The starting design is an antibody Fv modelled against an Ssb-like (single-stranded DNA binding) OB-fold protein from Candidatus Pacearchaeota. All structures and binding changes here are computed, with none measured at the bench.

Target sequence: MKVAELKAGEGKVDVVVTIKSKEEPRSMIKFGKELVLCNAVAEDDSGEIKLTLWNADATRVSKGDKVHITNGYVSEFQGERQLTAGKFGKIEVLEEAEE

Starting design: VH: QVQLVQSGAEVKKPGSSVKVSCKASGGSISDFGVGWVRQAPGQGLEWVGSVDLEIEITNYARKFQGRVTITADKSSNIAYMELTSLRFEDTAVYYCARDEYYYDSSTKKNYYLPMAVWGQGTTVTVSS VL: QSALTQPPSASGSPGQSVTISCTGTYNDDEELGDVSWYQQHAGKVPKLMIFEDSKRPSGVPDRFSGSKSGNTASLTVSGLQAEDEADYYCSSDSGALGVYVFGGGTKLTVL

Here is the predicted structure of the unmutated complex.
Amino acid sequence: MKVAELKAGEGKVDVVVTIKSKEEPRSMIKFGKELVLCNAVAEDDSGEIKLTLWNADATRVSKGDKVHITNGYVSEFQGERQLTAGKFGKIEVLEEAEE
Amino acid sequence: QVQLVQSGAEVKKPGSSVKVSCKASGGSISDFGVGWVRQAPGQGLEWVGSVDLEIEITNYARKFQGRVTITADKSSNIAYMELTSLRFEDTAVYYCARDEYYYDSSTKKNYYLPMAVWGQGTTVTVSS
Amino acid sequence: QSALTQPPSASGSPGQSVTISCTGTYNDDEELGDVSWYQQHAGKVPKLMIFEDSKRPSGVPDRFSGSKSGNTASLTVSGLQAEDEADYYCSSDSGALGVYVFGGGTKLTVL
Repeated sequence: MKVAELKAGEGKVDVVVTIKSKEEPRSMIKFGKELVLCNAVAEDDSGEIKLTLWNADATRVSKGDKVHITNGYVSEFQGERQLTAGKFGKIEVLEEAEE
Repeated sequence: QVQLVQSGAEVKKPGSSVKVSCKASGGSISDFGVGWVRQAPGQGLEWVGSVDLEIEITNYARKFQGRVTITADKSSNIAYMELTSLRFEDTAVYYCARDEYYYDSSTKKNYYLPMAVWGQGTTVTVSS
Repeated sequence: QSALTQPPSASGSPGQSVTISCTGTYNDDEELGDVSWYQQHAGKVPKLMIFEDSKRPSGVPDRFSGSKSGNTASLTVSGLQAEDEADYYCSSDSGALGVYVFGGGTKLTVL
């Protein structure tokens, strides 16, 4: 799948993307749990998409990493698509960013 | 004690659109997600989607993809669900529902209750 | 596609116990998440009875109990009373945080 093909509400997303940018992680209490949230921008040769990183992913994924997202989900906010691994998906770092 | 009050009943023609409102009181809608659930006559509950202003996420059930828009306005404390290209099978009661925290004095813990507070429902009738 | 299957009906006599099942029909890639149960009397809004598989909100009698094993959740109503006659829905999260699905519902009749 390519980033340009993704649509809000789509599950079982399987993409390989590069982390273009990453904001500072922030913590909150949500769904009865302490969550760590980090907003990022992911890209491939077809385009860009907002990527939401949760918990351990928020700290272990870095700008410039090439990642494989499996069983992901596309949500939105104010008309802008956002990708996430979600509760059941995974983010695997394929290539770490160069120093 | 949060309360959710929804807009009044609507009668719509096929192919038109409806926008249902859900006003919260007793708490900000930006503190919790607001979900939308519908129930056709004699049928079960069906999740439509949700919005959460705190984590900035909107989700839709795949069935409604492309036809539904769920928004919320923090300043007015109102959430909205808009459904377009209405069909006869969209005739239903549409509920908004909100999560809640509950403090259990026996465990001394706060628990997160999904869809614990419900609006009164808004009947949408699609007829020609 | 994610789906939850419930029996369409269940029944019991006053004082008996009834168990309503809720089975995820989507295997392998998605396990049944945290399960909630909702009670809906005719003409009323739904009421949360069970959350996080087995926990009760304040004010829900302990004769309502929930459990989950594998891809099947269960709601047990013991000591059946006439007011327990209602529709019961399971729900589970699916995909991203805050994405839910409902079961088809079970009409519980108290004979």

Binder residues carry H: for the heavy chain or L: for the light, numbered sequentially along each chain rather than by an antibody scheme. Residues without a prefix are the target's.

CDR-H2 lies across the target's strands, pairing acidic side chains with Lys30, setting hydrophobic ones against Leu37, Trp54 and Phe77, and making a backbone hydrogen bond with Glu76. CDR-L3 meets Tyr73, Trp54 and the loop residues Phe31 and Lys87. CDR-H3 also reaches the Phe31 loop, and CDR-L1 touches Phe88. Each mutant is built on, and compared with, the incumbent, the best design so far.

## Mutant 1: L:Leu97→Ile

L:Leu97, in CDR-L3, rests against Phe31 and Trp54. Our model suggests that L:Leu97→Ile enhances recognition of the target, and this mutant becomes the incumbent.

Isoleucine touches the same rings, while H:Asn59 gains a hydrogen bond to Ser75. Moving the branch closer to the backbone may settle the loop while keeping the residue hydrophobic, though the local contacts show no clear cause.

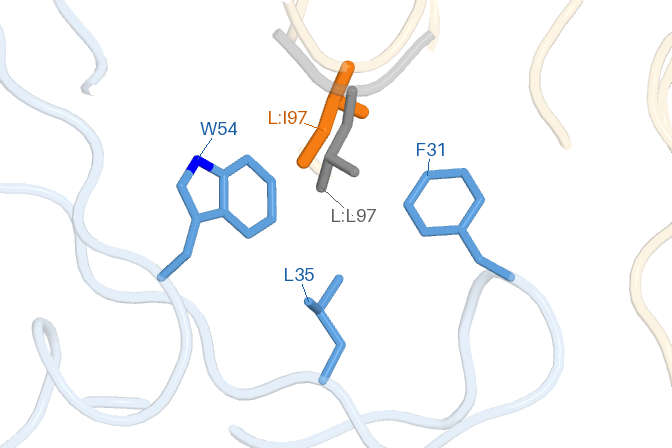
L:Leu97→Ile beside Phe31, Leu35 and Trp54, with the old side chain gray, the new one orange and target residues blue. Only one of the repeated predictions is pictured each time, with dashes for its possible hydrogen bonds; the text goes by what most predictions agree on, which may be fewer bonds.

## Mutant 2: H:Asn110→Gly/L:Gly95→Leu

H:Asn110, in CDR-H3, only grazes Gly32. L:Gly95, in CDR-L3, makes a backbone-to-backbone hydrogen bond with Lys87. Think of H:Asn110→Gly/L:Gly95→Leu as a predicted upgrade to binding; both mutations are carried forward.

H:Gly110 has no lasting contact, whereas L:Leu95 keeps the backbone bond and leans on Tyr73. Elsewhere, L:Asp34 pairs with Lys87, L:Glu31 reaches Phe88 and H:Tyr101 meets Gly32, while H:Ile55 and L:Ile97 leave Trp54. Covering an aromatic face with leucine plausibly helps, but neither mutation is tested alone, so neither can take the credit.

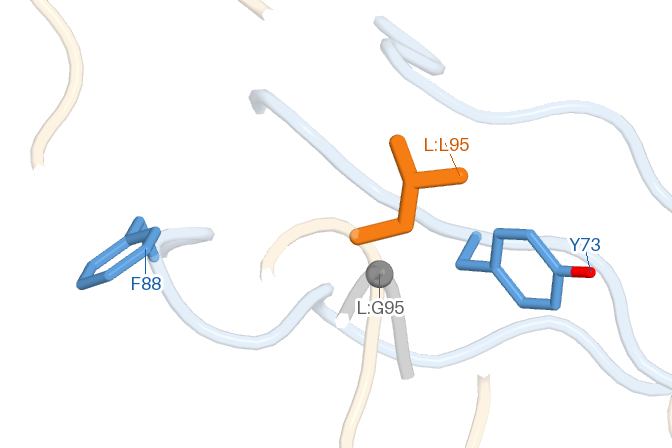
L:Gly95→Leu with Tyr73 and Phe88.

## Mutant 3: H:Leu53→Phe/H:Glu56→Val

Both CDR-H2 residues lie against Phe77, and the backbone of H:Glu56 hydrogen-bonds to Gln82. Should the binder carry H:Leu53→Phe/H:Glu56→Val, its predicted affinity will fall sharply. The incumbent stays.

The new residues keep those contacts, but neighbouring H:Ile55 trades Leu37 for Trp54. A larger ring or a β-branched valine might distort the loop; this pair cannot tell us which.

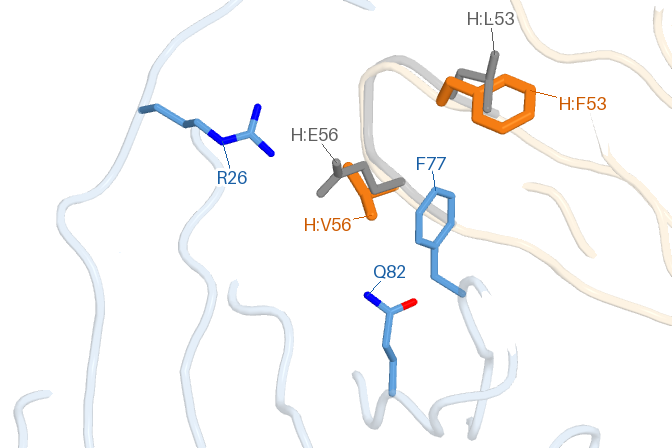
H:Leu53→Phe/H:Glu56→Val with Arg26, Phe77 and Gln82.

## Mutant 4: H:Ile55→Tyr

H:Ile55, in CDR-H2, nestles among Lys30, Phe31 and Leu37. If H:Ile55→Tyr is made, the binder is expected to bind much worse, so the mutation is dropped.

Tyrosine gives up these partners for Met28, Leu35 and Trp54, and H:Tyr101 loses Gly32. The long, flat ring probably cannot occupy the space that suits a compact, branched side chain.

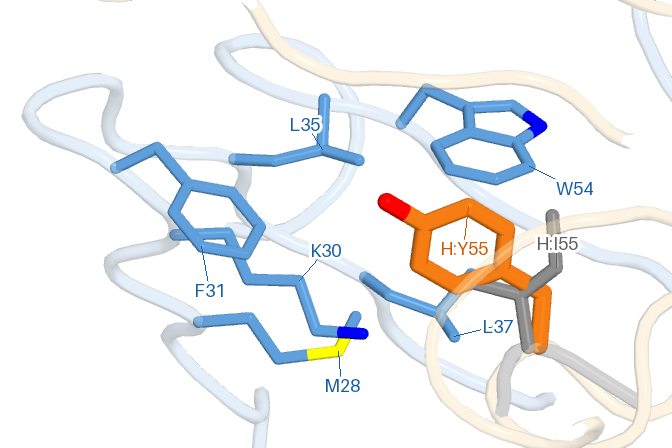
H:Ile55→Tyr amid Met28, Lys30, Phe31, Leu35, Leu37 and Trp54.

## Mutant 5: H:Asn59→His

H:Asn59, in CDR-H2, hydrogen-bonds to Ser75. I'd call H:Asn59→His a loser for predicted binding, and the incumbent stands.

Histidine presses against Tyr73 and Ser75 without forming that bond. The small amide seems better placed to meet the serine, and extra surface contact apparently does not compensate.

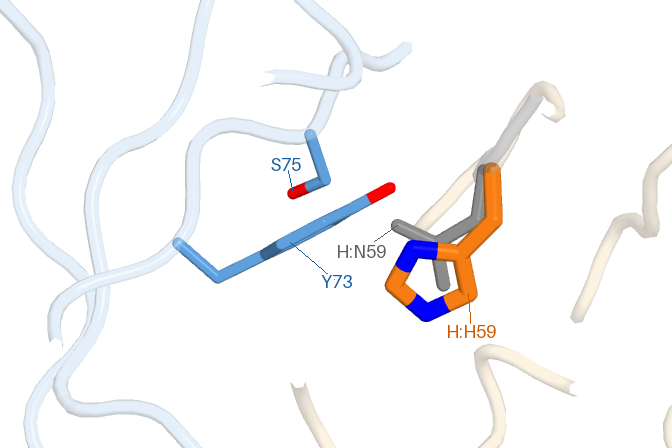
H:Asn59→His with Tyr73 and Ser75.

## Mutant 6: L:Asp93→Trp

L:Asp93, in CDR-L3, lies against Lys87 and forms a salt bridge with it. Introducing L:Asp93→Trp greatly decreases computed affinity, and it is set aside.

Tryptophan reaches Tyr73 and Phe88 but cannot pair with the lysine. The bond from H:Asn59 to Ser75 and the contact of L:Glu31 with Phe88 also disappear. Lost charge pairing and added bulk probably both contribute.

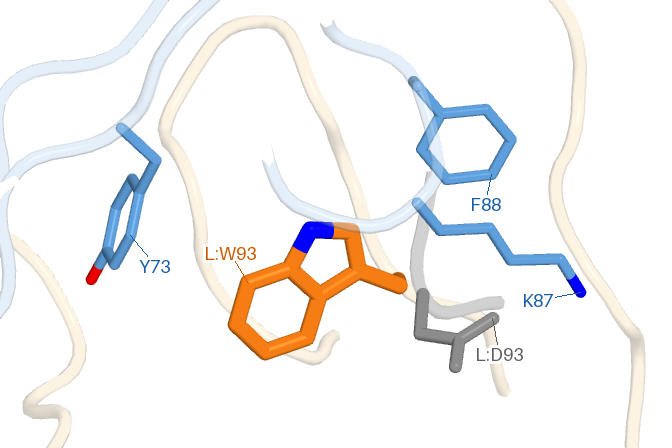
L:Asp93→Trp with Tyr73, Lys87 and Phe88.

## Mutant 7: H:Glu56→Arg

H:Glu56 touches Phe77 and binds Gln82 through its backbone. Our model suggests that H:Glu56→Arg leaves recognition of the target about the same, so glutamate remains.

Arginine preserves both contacts and adds a salt bridge to Glu23 and a hydrogen bond to Asn39, but it also approaches the positively charged Arg26. Attraction and repulsion may cancel. Either way, this position appears to accept a long side chain of either charge.

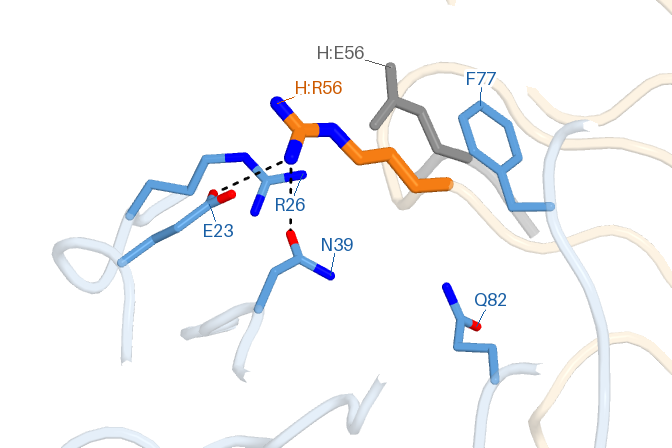
H:Glu56→Arg with Glu23, Arg26, Asn39, Phe77 and Gln82.

## Mutant 8: H:Thr58→His

H:Thr58, in CDR-H2, sits against Glu76, and their backbones share a hydrogen bond. Think of H:Thr58→His as a large downgrade to modelled binding. The incumbent is unchanged.

Histidine keeps these contacts and extends to Phe77, while H:Leu53 loses Phe77 and H:Ile55 loses Leu37. The ring likely crowds its neighbours out of position, so a local gain costs packing along the loop.

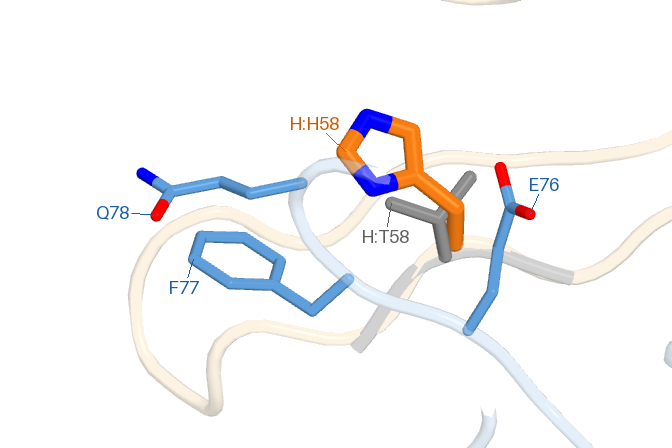
H:Thr58→His with Glu76, Phe77 and Gln78.

## Mutant 9: H:Glu56→Leu/L:Leu95→Arg

H:Glu56 meets Phe77 and Gln82, while L:Leu95 covers Tyr73 and bonds to the Lys87 backbone. Should the binder carry H:Glu56→Leu/L:Leu95→Arg, its affinity is predicted to fall. Neither mutation is kept.

All these contacts survive, so they do not explain the decline. Arginine may be unwelcome near Lys87, or H:56 may prefer a polar tip, as both glutamate and arginine provide. The two possibilities remain unseparated.

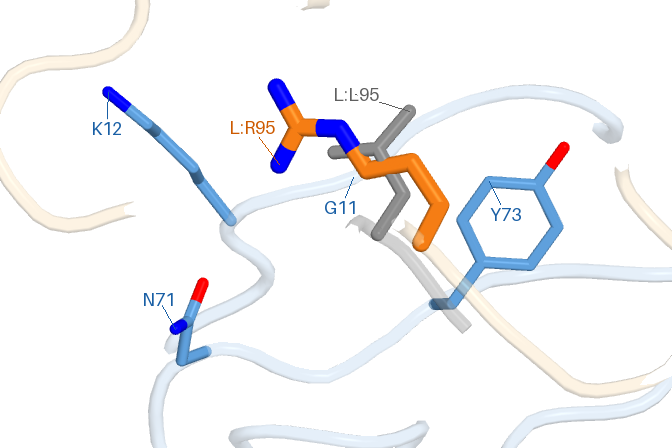
L:Leu95→Arg with Gly11, Lys12, Asn71 and Tyr73.

## Mutant 10: H:Ile55→Met

H:Ile55 contacts Lys30, Phe31 and Leu37 in the incumbent. If H:Ile55→Met is made, the modelled binder binds worse, so isoleucine stays.

Methionine retains Lys30 and Phe31 and gains Trp54, but misses Leu37, as tyrosine does. Hydrophobicity alone seems insufficient here: isoleucine's branched shape may be what reaches Leu37.

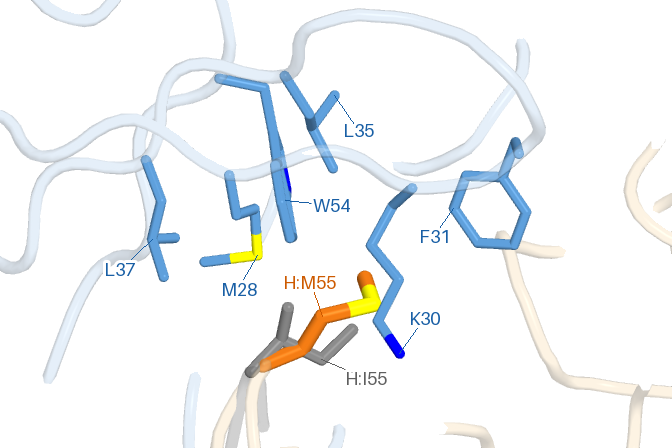
H:Ile55→Met amid Met28, Lys30, Phe31, Leu35, Leu37 and Trp54.

## Mutant 11: L:Asp34→Glu

L:Asp34, in CDR-L1, forms a salt bridge with Lys87. I'd call L:Asp34→Glu roughly neutral for predicted binding, and it is not adopted.

The longer glutamate only brushes the lysine. That bridge may be dispensable because L:Asp93 still supplies a partner for the charge.

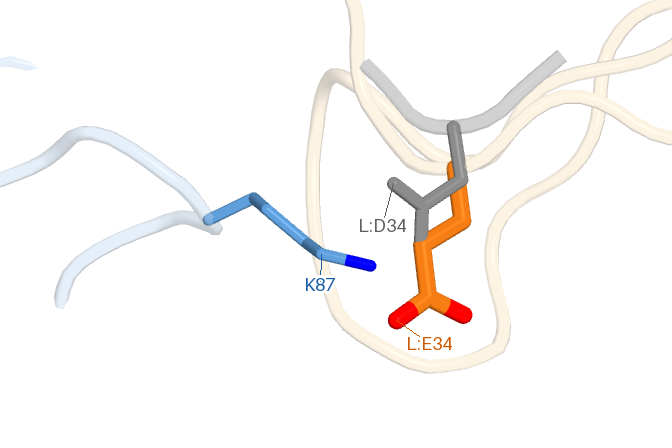
L:Asp34→Glu with Lys87.

## Mutant 12: H:Thr58→His/L:Glu31→Phe

H:Thr58 lies along Glu76, and L:Glu31, in CDR-L1, touches Phe88. Introducing H:Thr58→His/L:Glu31→Phe lowers expected affinity steeply, leaving the incumbent in place.

L:Phe31 still meets Phe88, and L:Tyr26 gains contact with Gly11. Histidine again reaches Phe77 as H:Leu53 and H:Ile55 lose Phe77 and Leu37, respectively; the bond to Ser75 also goes. Since histidine alone causes a large predicted drop, it is the likely culprit. The phenylalanine offers no rescue, and its own effect is unknown.

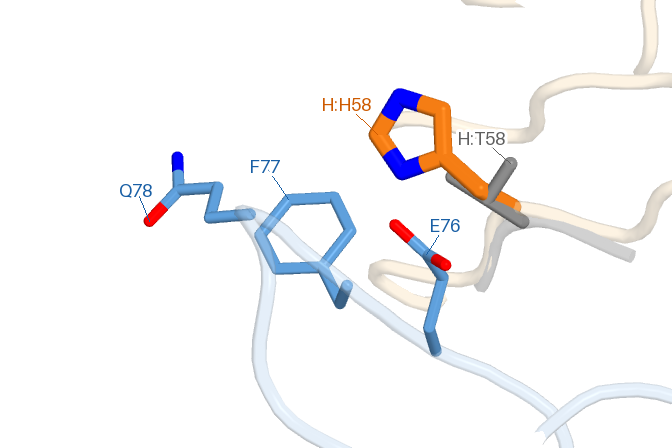
H:Thr58→His with Glu76, Phe77 and Gln78.

## Mutant 13: H:Ile57→His

H:Ile57, in CDR-H2, rests on Trp54. Our model suggests that H:Ile57→His hinders recognition of the target, and it is discarded.

Histidine still touches Trp54 and hydrogen-bonds to Thr52 and Ser75, but H:Asn59 loses its own bond to Ser75. The new bonds may partly just replace an existing one, while making the surface against the tryptophan more polar.

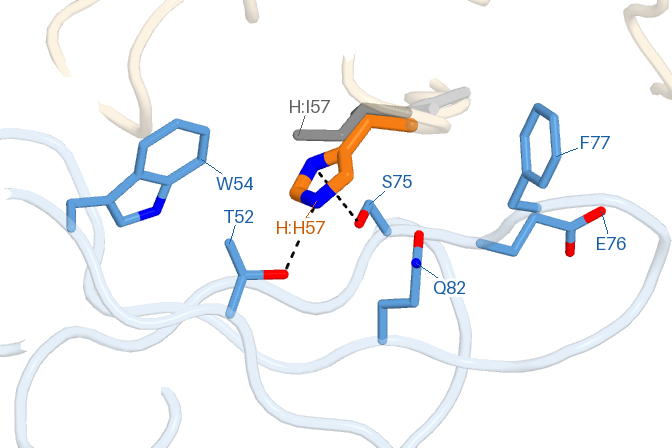
H:Ile57→His with Thr52, Trp54, Ser75, Glu76, Phe77 and Gln82.

## Mutant 14: L:Gly98→Tyr

L:Gly98, in CDR-L3, has no consistent contact with the target. Think of L:Gly98→Tyr as a major upgrade to predicted binding. It becomes the incumbent.

Tyrosine settles against Phe31, and both H:Ile55 and L:Ile97 regain Trp54. The ring probably fills vacant space beside the target's loop, and replacing glycine may also steady CDR-L3. Unlike the tyrosine tried at H:55, it has no existing side-chain contact to sacrifice.

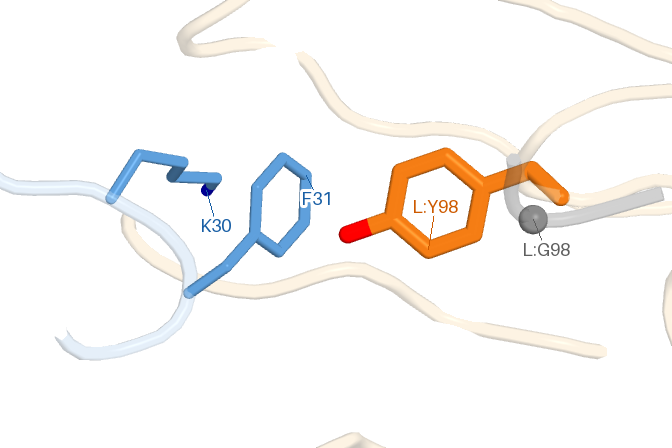
L:Gly98→Tyr with Lys30 and Phe31.

## Mutant 15: L:Ala96→Val/L:Val99→Ile

Both CDR-L3 residues sit against Tyr73. Should the binder carry L:Ala96→Val/L:Val99→Ile, its computed affinity will drop, so the incumbent holds.

L:Ile99 stays on Tyr73, but L:Val96 moves to Trp54. L:Leu95 leaves Tyr73 for Phe31 and loses its backbone bond to Lys87, and the salt bridge from L:Asp93 breaks. The added bulk seems to shift the loop, though we cannot assign that to either mutation.

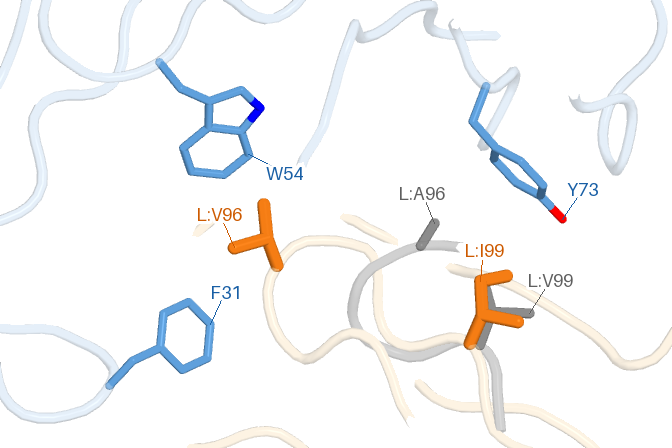
L:Ala96→Val/L:Val99→Ile with Phe31, Trp54 and Tyr73, the old binder overlaid on the new pose.

## What the predictions favor

The best design is mutant 14, carrying H:Asn110→Gly/L:Gly95→Leu/L:Leu97→Ile/L:Gly98→Tyr. It is predicted to bind far better than the starting design, with a confidently modelled interface.

Final design: VH: QVQLVQSGAEVKKPGSSVKVSCKASGGSISDFGVGWVRQAPGQGLEWVGSVDLEIEITNYARKFQGRVTITADKSSNIAYMELTSLRFEDTAVYYCARDEYYYDSSTKKGYYLPMAVWGQGTTVTVSS VL: QSALTQPPSASGSPGQSVTISCTGTYNDDEELGDVSWYQQHAGKVPKLMIFEDSKRPSGVPDRFSGSKSGNTASLTVSGLQAEDEADYYCSSDSLAIYVYVFGGGTKLTVL

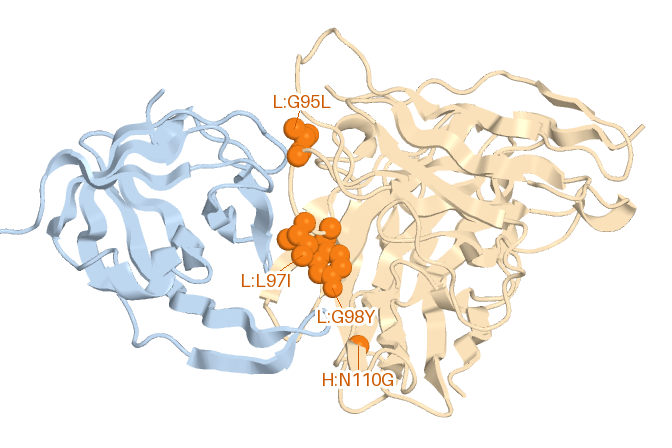
The final complex, with the target pale blue, the binder pale orange and side chains that differ from the start as orange spheres.

The predictions favor hydrophobic cover for the target's aromatic residues from CDR-L3: tyrosine at L:98 against Phe31 and isoleucine at L:97 against Phe31 and Trp54. Leucine at L:95 on Tyr73 belongs to the best design too, although its benefit is seen only in combination. Lys87 appears to want a short acidic partner at L:93 and the backbone bond from L:95.

In CDR-H2, the models prefer isoleucine at H:55 reaching Leu37, isoleucine at H:57 on Trp54, compact threonine at H:58 beside Glu76 and asparagine at H:59 for Ser75. H:Leu53 stays on Phe77, and the untested H:Asp52 and H:Glu54 pair with Lys30. H:56 tolerates glutamate or arginine, and L:34 either acid.

The models argue against rings at H:55, H:57, H:58, H:59 and L:93, and against enlarging L:96 and L:99 together. Added bulk fares best where it fills unused space and leaves established contacts intact.